The target was a DUF4248 domain-containing protein from Bacteroidaceae.

Target sequence: MKELIEEKKFEMRAYDKVELALLYCPGRSAESALKTLMRWIKQCQPLMQALGGIGYNVRRHRFLRQEVEQIVRHLGEP

Starting antibody Fv, numbered sequentially along each chain: VH: QVQLVQSGAEVKKPGASVKVSCKAFGYDFDDHPMHWVRQAPGQGLEWVGWIDPETGYARYAQKFQGRVTMTRDTSISTAYMELSRLRSDDTAVYYCARGEPPPSRALSSWGQGTMVTVSS VL: DIQMTQSPSSVSASVGDRVTIACQASQYIYDHLNWYQQRPGKAPQLLIYAASNLQSGVPSRFSGSGSGTDFTLTINSLQPEDFATYYCQQSLDLPFTFGGGTKLEIK

Predicted complex (target, then binder):
């Protein structure tokens, strides 16, 4: 019945910020996962520069696909 | 200052289980994932899995899925790996290693290793 | 899974020599490549993280380079304590995977 048990391949697409955070921090609350992911992004200056260069909007609740690409490039796949 | 101290060597028969412990010193145990890596005699390194010490969430390499369980006791800063239904090709040194958070996710500190020998 | 291929599997060299060790990933891993040294009978130790960054306490004779799929560890002016086995490891995706190792022996 399950297509993949726990090895589902990560898809490069847009994500809600909480959705992506929970992929990086499984088992944590939505609030804790989001705070953790945002901390990792903020502390990674090359990533912050890359996001700034493509118009990243900190107020938006989603990461666009291009933003997810930069996050995965710098932080690794979930 | 970071130190990981593992339990002593084990000799087991095929079909048995082994539980290896890894006690952490010199850092906040909950802030870093703990990984397990094994090395068969004369061979390379093989990742077994990791555990998030804060939540107990663990993830395993597919070849160990169903035979390995990783747990921890945060009150004593100790991680555990239990491997069941042992076979002779599980004979290896088992290392715990502290992971760094992204971006590097490097294995920055390693325990001294625990030799597990499986023989009839 | 991302496969890591290391070459050579062994190399003999003298104190003072320069040695390079290659590592190739089966898919693009950007700079998510770490290097470890393992002396006989000892646990591995982190040397280089994110392809080119020296871990604290590692002598500057070690350097890492490369990105994408092809990576190199260079040891300049070998010292007696450098005779060990070296492993590359990708940290882009789980499971983390290691190269087969390169044993560096004294000539």
């Amino acid at each position: 019945m399950k297509e993949l048990i726990e090895e589902k391949k990560f898809e490069m697409r847009a994500y809600d910020k909480v959705e992506l955070a929970l992929l990086y921090c499984p088992g944590r609350s939505a609030e804790s996962a989001l705070k953790t992911l945002m901390r990792w992004i903020k502390q990674c200056q090359p990533l912050m520069q890359a996001l700034g260069g493509i118009g990243y909007n900190v107020r938006r609740h989603r990461f666009l696909r291009q933003e997810v690409e930069q996050i995965v490039r710098h932080l690794g796949e979930p | 200052q970071v130190q990981l101290v593992q339990s002593g060597a084990e000799v087991k028969k095929p079909g048995a289980s082994v539980k290896v412990s890894c006690k952490a010193f010199g850092y906040d145990f909950d802030d870093h994932p703990m990984h397990w890596v094994r090395q068969a005699p004369g061979q390379g390194l093989e990742w077994v899995g990791w555990i998030d010490p804060e939540t107990g969430y663990a993830r395993y390499a597919q070849k160990f899925q169903g035979r390995v369980t990783m747990t921890r006791d945060t009150s004593i800063s100790t991680a555990y790996m239990e491997l069941s239904r042992l076979r002779s090709d599980d004979t290896a040194v088992y290392y715990c290693a502290r992971g760094e958070p992204p971006p590097s996710r490097a294995l920055s500190s390693w325990g001294q290793g625990t030799m597990v020998t499986v023989s009839s | 899974d991302i496969q890591m291929t290391q070459s050579p599997s062994s190399v003999s060299a003298s104190v003072g020599d320069r040695v390079t060790i290659a590592c190739q990933a089966s898919q693009y891993i950007y700079d998510h490549l770490n290097w470890y040294q393992q002396r006989p009978g000892k646990a591995p130790q982190l040397l280089i993280y994110a392809a080119s960054n020296l871990q604290s306490g590692v002598p500057s004779r070690f350097s890492g380079s490369g990105s994408g799929t092809d990576f190199t560890l260079t040891i300049n002016s070998l010292q007696p304590e450098d005779f060990a086995t070296y492993y590359c490891q990708q940290s882009l995706d789980l499971p983390f995977t290691f190269g087969g190792g390169t044993k560096l022996e004294i000539k």

Every structure and binding outcome here was computed, not measured.

The first mutant was light-chain D93Y, in CDR-L3, where the aspartate lay against target E77, putting two negative charges close together. The substitution left predicted binding about where it was in the starting design, which remained the template. The tyrosine still touched E77, while heavy-chain R59 gained a hydrogen bond to the backbone of target P78 and light-chain H32 lost contact with target L75. Any relief from removing the charge may have been offset by the cost of fitting in a large ring.

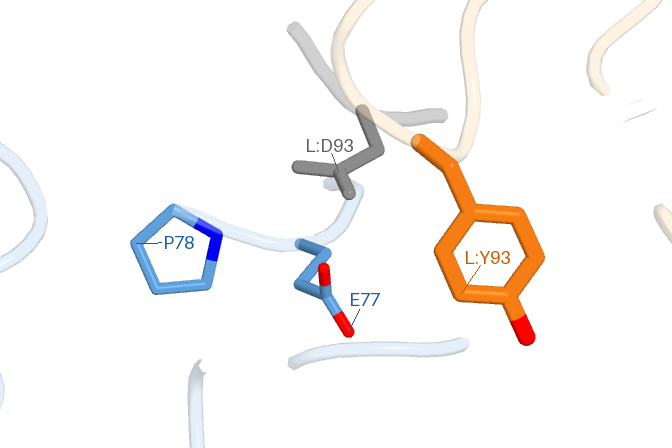
Light-chain D93Y beside target E77 and P78, with the old side chain in gray, the new one in orange and target residues in blue. Each close-up shows one of several predicted models, with close polar atoms joined by dashes; the text counts only contacts that most of the models share.

Light-chain Y30P replaced a CDR-L1 tyrosine that rested on target R73. Given this substitution, the antibody was expected to bind worse than the template. The proline still met R73, and light-chain Y28 gained a hydrogen bond to it. A small proline probably covered the arginine less well than an aromatic ring, and it may also have strained the loop.

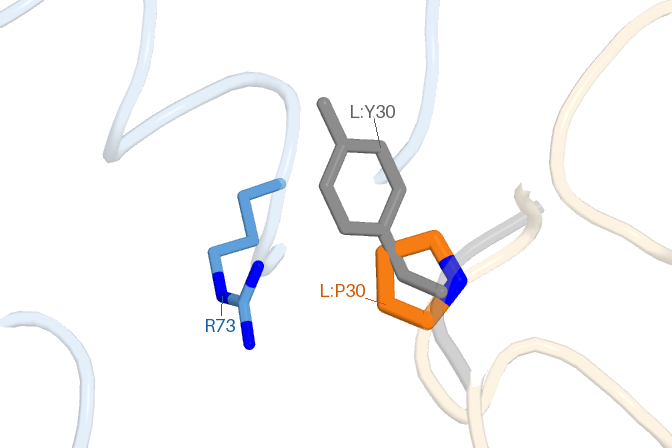
Light-chain Y30P beside target R73.

Next came heavy-chain Y57L, at a CDR-H2 tyrosine that sat against target P26. Relative to the template, modelled affinity was lowered. Leucine kept the contact, so no lost partner explained the drop, although a flat aromatic face often suits a proline ring better than a branched side chain does.

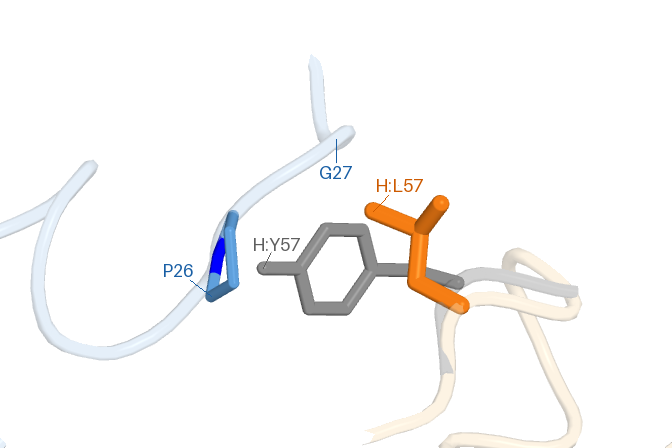
Heavy-chain Y57L with target P26 and G27.

Light-chain D93S returned to the aspartate next to target E77. This mutant outperformed the template in predicted binding and took its place. Serine stayed against E77, and no other contacts changed. The likely gain was the removal of charge repulsion without the bulk that tyrosine had brought.

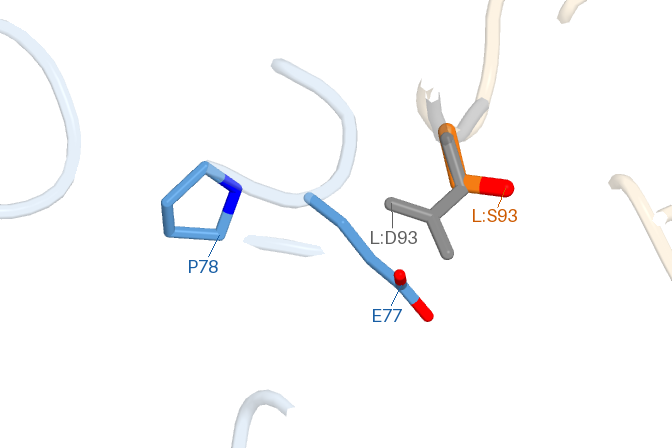
Light-chain D93S with target E77 and P78.

Heavy-chain D52I removed a CDR-H2 aspartate that formed a salt bridge with target R28. The modelled interaction was essentially unaffected, and the template kept its aspartate. The isoleucine leaned on target P26 instead, and heavy-chain R59 formed a salt bridge with target E7. These contacts may have made up for the loss, particularly as heavy-chain E54 still paired with R28.

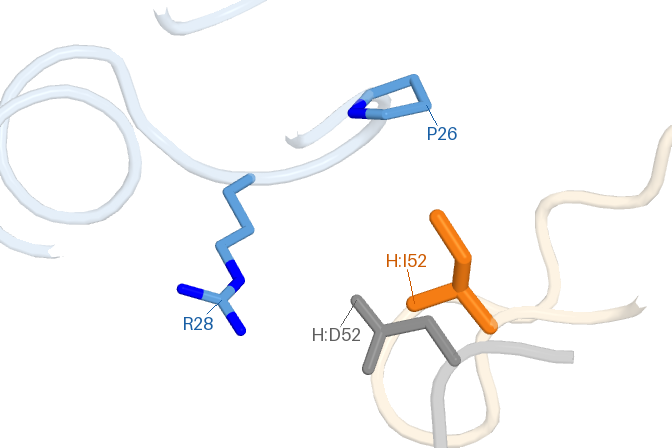
Heavy-chain D52I with target P26 and R28.

Light-chain H32W enlarged a CDR-L1 histidine that hydrogen-bonded to the backbone of target R73 and lay against target L75. The substitution weakened predicted binding. Tryptophan kept the hydrogen bond and spread across target H74, L75 and G76. Heavy-chain R105 gained a hydrogen bond to the L75 backbone and light-chain L92 settled against target E77, but heavy-chain E54 lost its packing against target R28. The larger ring may have shifted the antibody's seating enough to outweigh the added contacts.

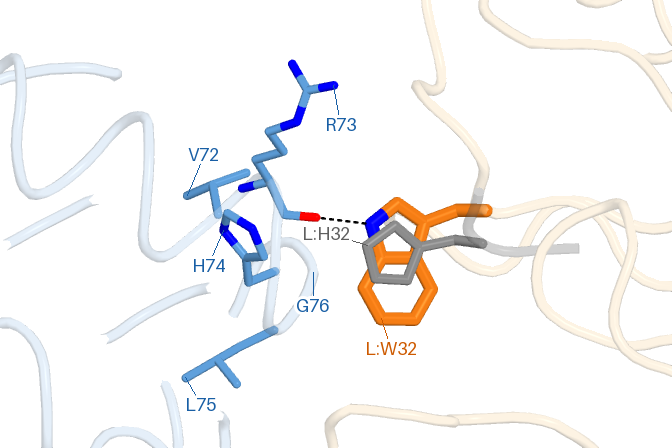
Light-chain H32W along target V72 to G76.

Heavy-chain P33R changed a CDR-H1 proline that had no consistent contact with the target. With arginine there, the antibody was predicted to bind better, and the substitution joined light-chain D93S in the template. The arginine hydrogen-bonded to the backbone of target Y24. Its length presumably let it reach a carbonyl across a gap that proline could not span, adding an anchor without disturbing the others.

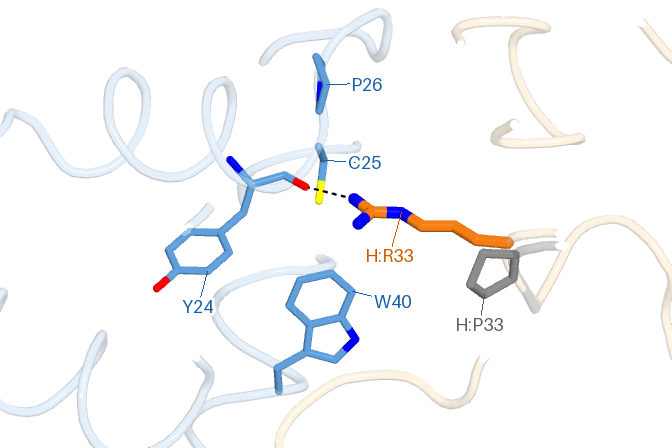
Heavy-chain P33R with target Y24, C25, P26 and W40.

Light-chain S93T added a methyl group to the serine touching target E77. Computed affinity was neither clearly raised nor lowered, so serine stayed. Threonine made the same contact, which suggested that either small, uncharged hydroxyl side chain could serve beside the glutamate.

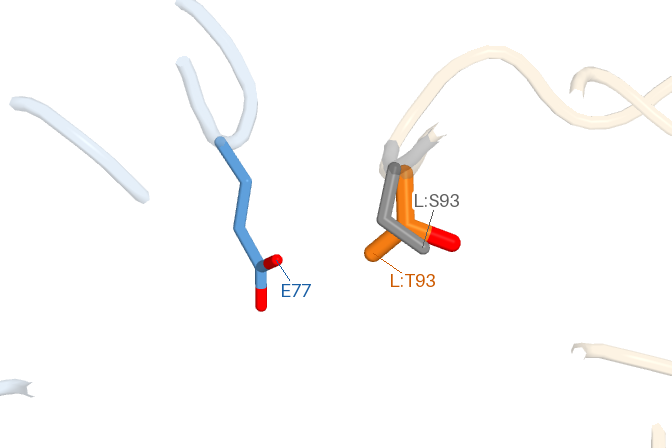
Light-chain S93T beside target E77.

Heavy-chain P103F altered a CDR-H3 proline that only grazed target C44, H74 and L75. This mutant fell far below the template in predicted binding. The phenylalanine pressed against target Q43, C44 and L75, but packing was lost between heavy-chain E54 and target R28, heavy-chain P101 and target W40, and heavy-chain R105 and target G76. Such widespread losses suggested that the ring acted as a wedge, or that the loop needed proline to hold its shape.

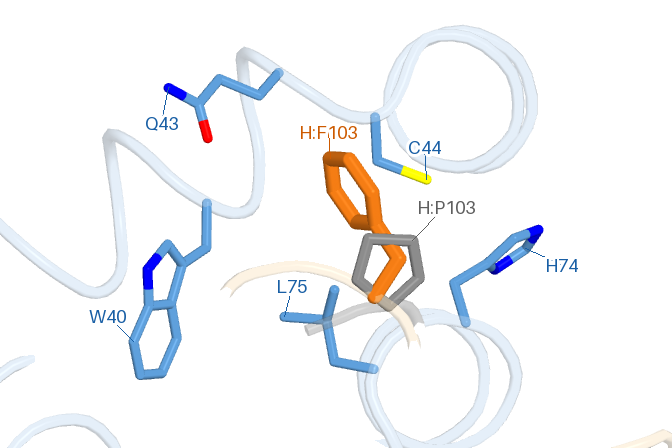
Heavy-chain P103F among target W40, Q43, C44, H74 and L75.

Heavy-chain D30W replaced a CDR-H1 aspartate that lay just within reach of target R28. The predicted interaction was largely unaffected, and the template was retained. Tryptophan made the same marginal contact, so the position was probably too peripheral for its charge or size to matter much.

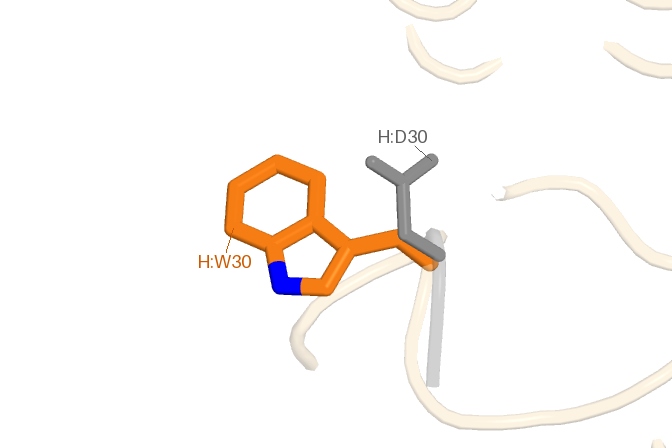
Heavy-chain D30W, with no target residue near enough to be drawn.

Heavy-chain P102L changed the CDR-H3 proline seated on target W40 and L75. Introduced into the template, it was a setback for modelled binding. Leucine kept both partners and reached target Y24, and heavy-chain P103 closed onto L75. However, heavy-chain E54 and R105 lost their packing against target R28 and G76, respectively. Hydrophobicity alone did not seem sufficient, and proline's compact, rigid ring probably fitted this patch better.

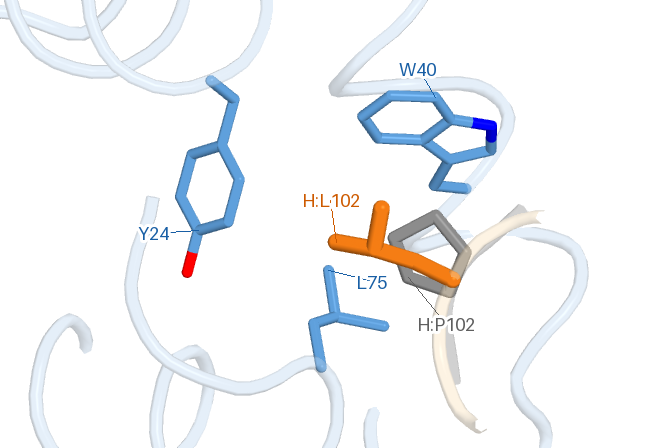
Heavy-chain P102L with target Y24, W40 and L75.

Light-chain L92F replaced a CDR-L3 leucine that lay on target G76 and made a backbone-to-backbone hydrogen bond with target E77. The substitution strengthened predicted binding and was carried into the template. Phenylalanine preserved both interactions and extended its packing to target V72 and E77. Because glycine has no side chain, the surface around G76 likely offered room for a broad, flat ring.

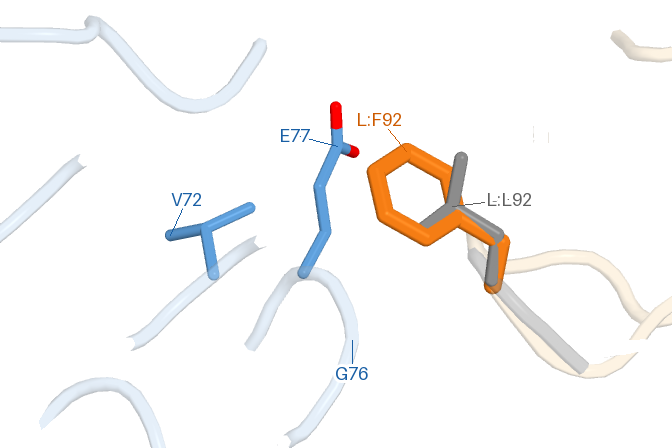
Light-chain L92F with target V72, G76 and E77.

Light-chain Y30F took the hydroxyl off the tyrosine resting on target R73. Without it, the antibody was expected to bind much as before, and tyrosine was kept. Phenylalanine also lay against R73. Taken with the proline mutant at this position, this pointed to the aromatic ring as the useful part of the residue.

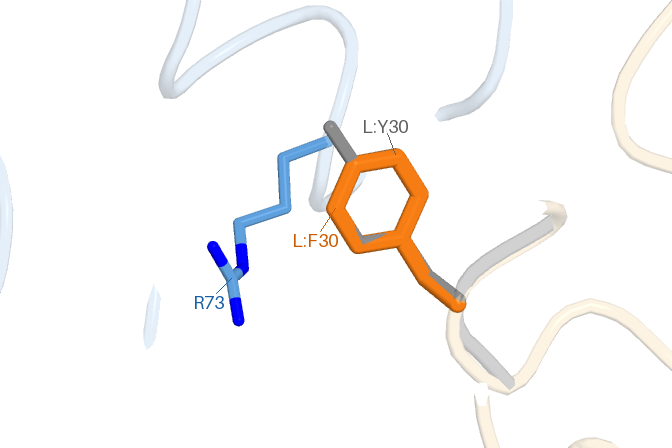
Light-chain Y30F beside target R73.

Heavy-chain P102G removed the proline ring that contacted target W40 and L75. Predicted affinity was lowered relative to the template. Glycine only brushed those residues, although heavy-chain P103 came to rest on target C44. Lost hydrophobic contact and a more flexible loop were both plausible causes. With leucine also disfavored, the position appeared to need proline's particular size and shape.

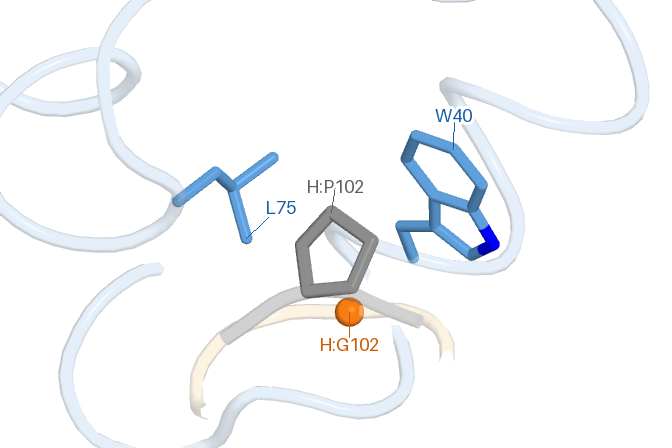
Heavy-chain P102G with target W40 and L75.

Light-chain F92R exchanged the phenylalanine that covered target V72, G76 and E77 and shared a backbone hydrogen bond with E77. The mutant underperformed the template in computed binding. Arginine kept that bond and the V72 contact, and added a hydrogen bond to the V72 backbone, but it no longer packed against G76 or E77. A polar bond from a flexible side chain apparently did not repay the loss of the ring's coverage.

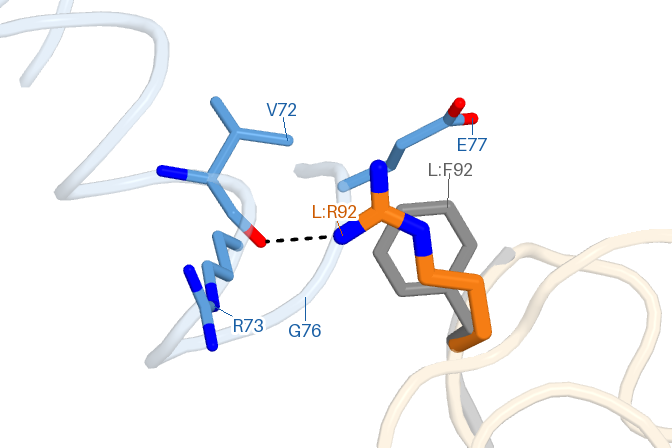
Light-chain F92R with target V72, R73, G76 and E77.

Light-chain H32Q revisited the histidine that bonded to the backbone of target R73 and touched target L75. The modelled interaction suffered. Glutamine hydrogen-bonded to the backbones of target R73 and H74, and heavy-chain P103 gained contact with target C44, but position 32 no longer lay against L75. Since tryptophan had also fared worse, histidine probably offered the best balance, a hydrogen-bond donor within a ring of modest size.

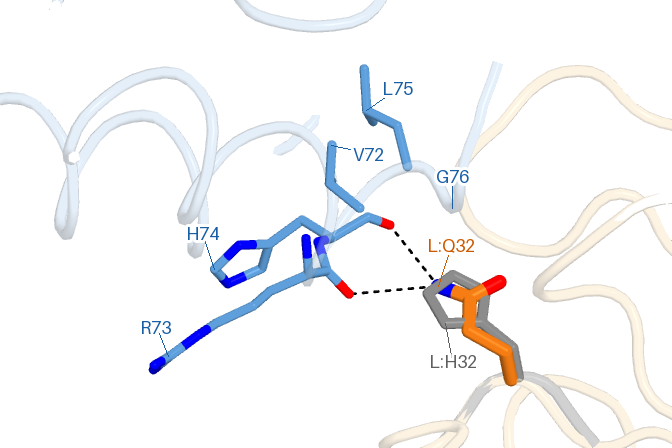
Light-chain H32Q along target V72 to G76.

The best design overall was heavy-chain P33R + light-chain L92F + light-chain D93S. It was predicted to bind far better than the starting antibody, and its interface was modelled with confidence. In that model, light-chain S93 hydrogen-bonded to target E77, where the original aspartate had placed a like charge.

Final sequence: VH: QVQLVQSGAEVKKPGASVKVSCKAFGYDFDDHRMHWVRQAPGQGLEWVGWIDPETGYARYAQKFQGRVTMTRDTSISTAYMELSRLRSDDTAVYYCARGEPPPSRALSSWGQGTMVTVSS VL: DIQMTQSPSSVSASVGDRVTIACQASQYIYDHLNWYQQRPGKAPQLLIYAASNLQSGVPSRFSGSGSGTDFTLTINSLQPEDFATYYCQQSFSLPFTFGGGTKLEIK

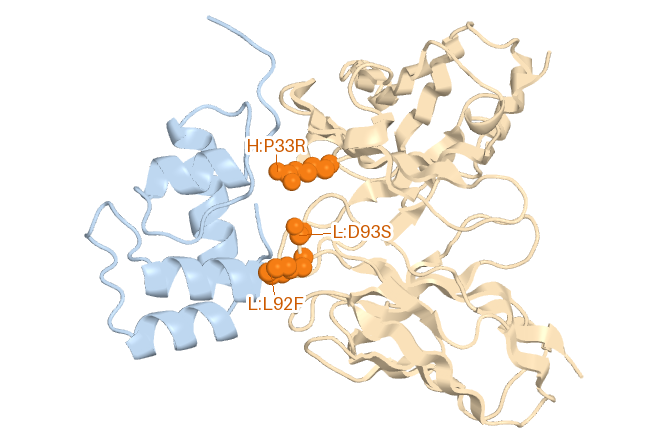
The whole final complex, with the target in pale blue, the antibody in pale orange and the side chains that differ from the start as orange spheres.

The predictions favored an antibody that held the target's Y24 to R28 segment, its hydrophobic W40 and L75 patch, and its V72 to E77 stretch together. At the first of these, heavy-chain position 33 benefited from a long hydrogen-bond donor, arginine, reaching the Y24 backbone. Heavy-chain W50 and Y57 put aromatic rings against target P26, with tyrosine preferred to leucine at 57. Heavy-chain T55 lay on target G27 and R28, and the acidic heavy-chain D52 and E54 paired with R28, though isoleucine was tolerated at 52. At the hydrophobic patch, the models favored keeping the proline-rich CDR-H3, with heavy-chain P101 and P102 doing the packing, P103 staying compact, and R105 reaching on to the backbone of target E77.

On the light chain, the predictions favored an aromatic ring at 30 against target R73, histidine at 32 between the R73 backbone and target L75, phenylalanine at 92 over target V72, G76 and E77, and serine or threonine at 93. They argued against a negative charge beside target E77, against giving up the rings at light-chain 30, 32 and 92, and against replacing heavy-chain P102 or P103. Extra bulk at those prolines or at light-chain 32 added local contacts but cost others across the interface, and predicted binding fell each time.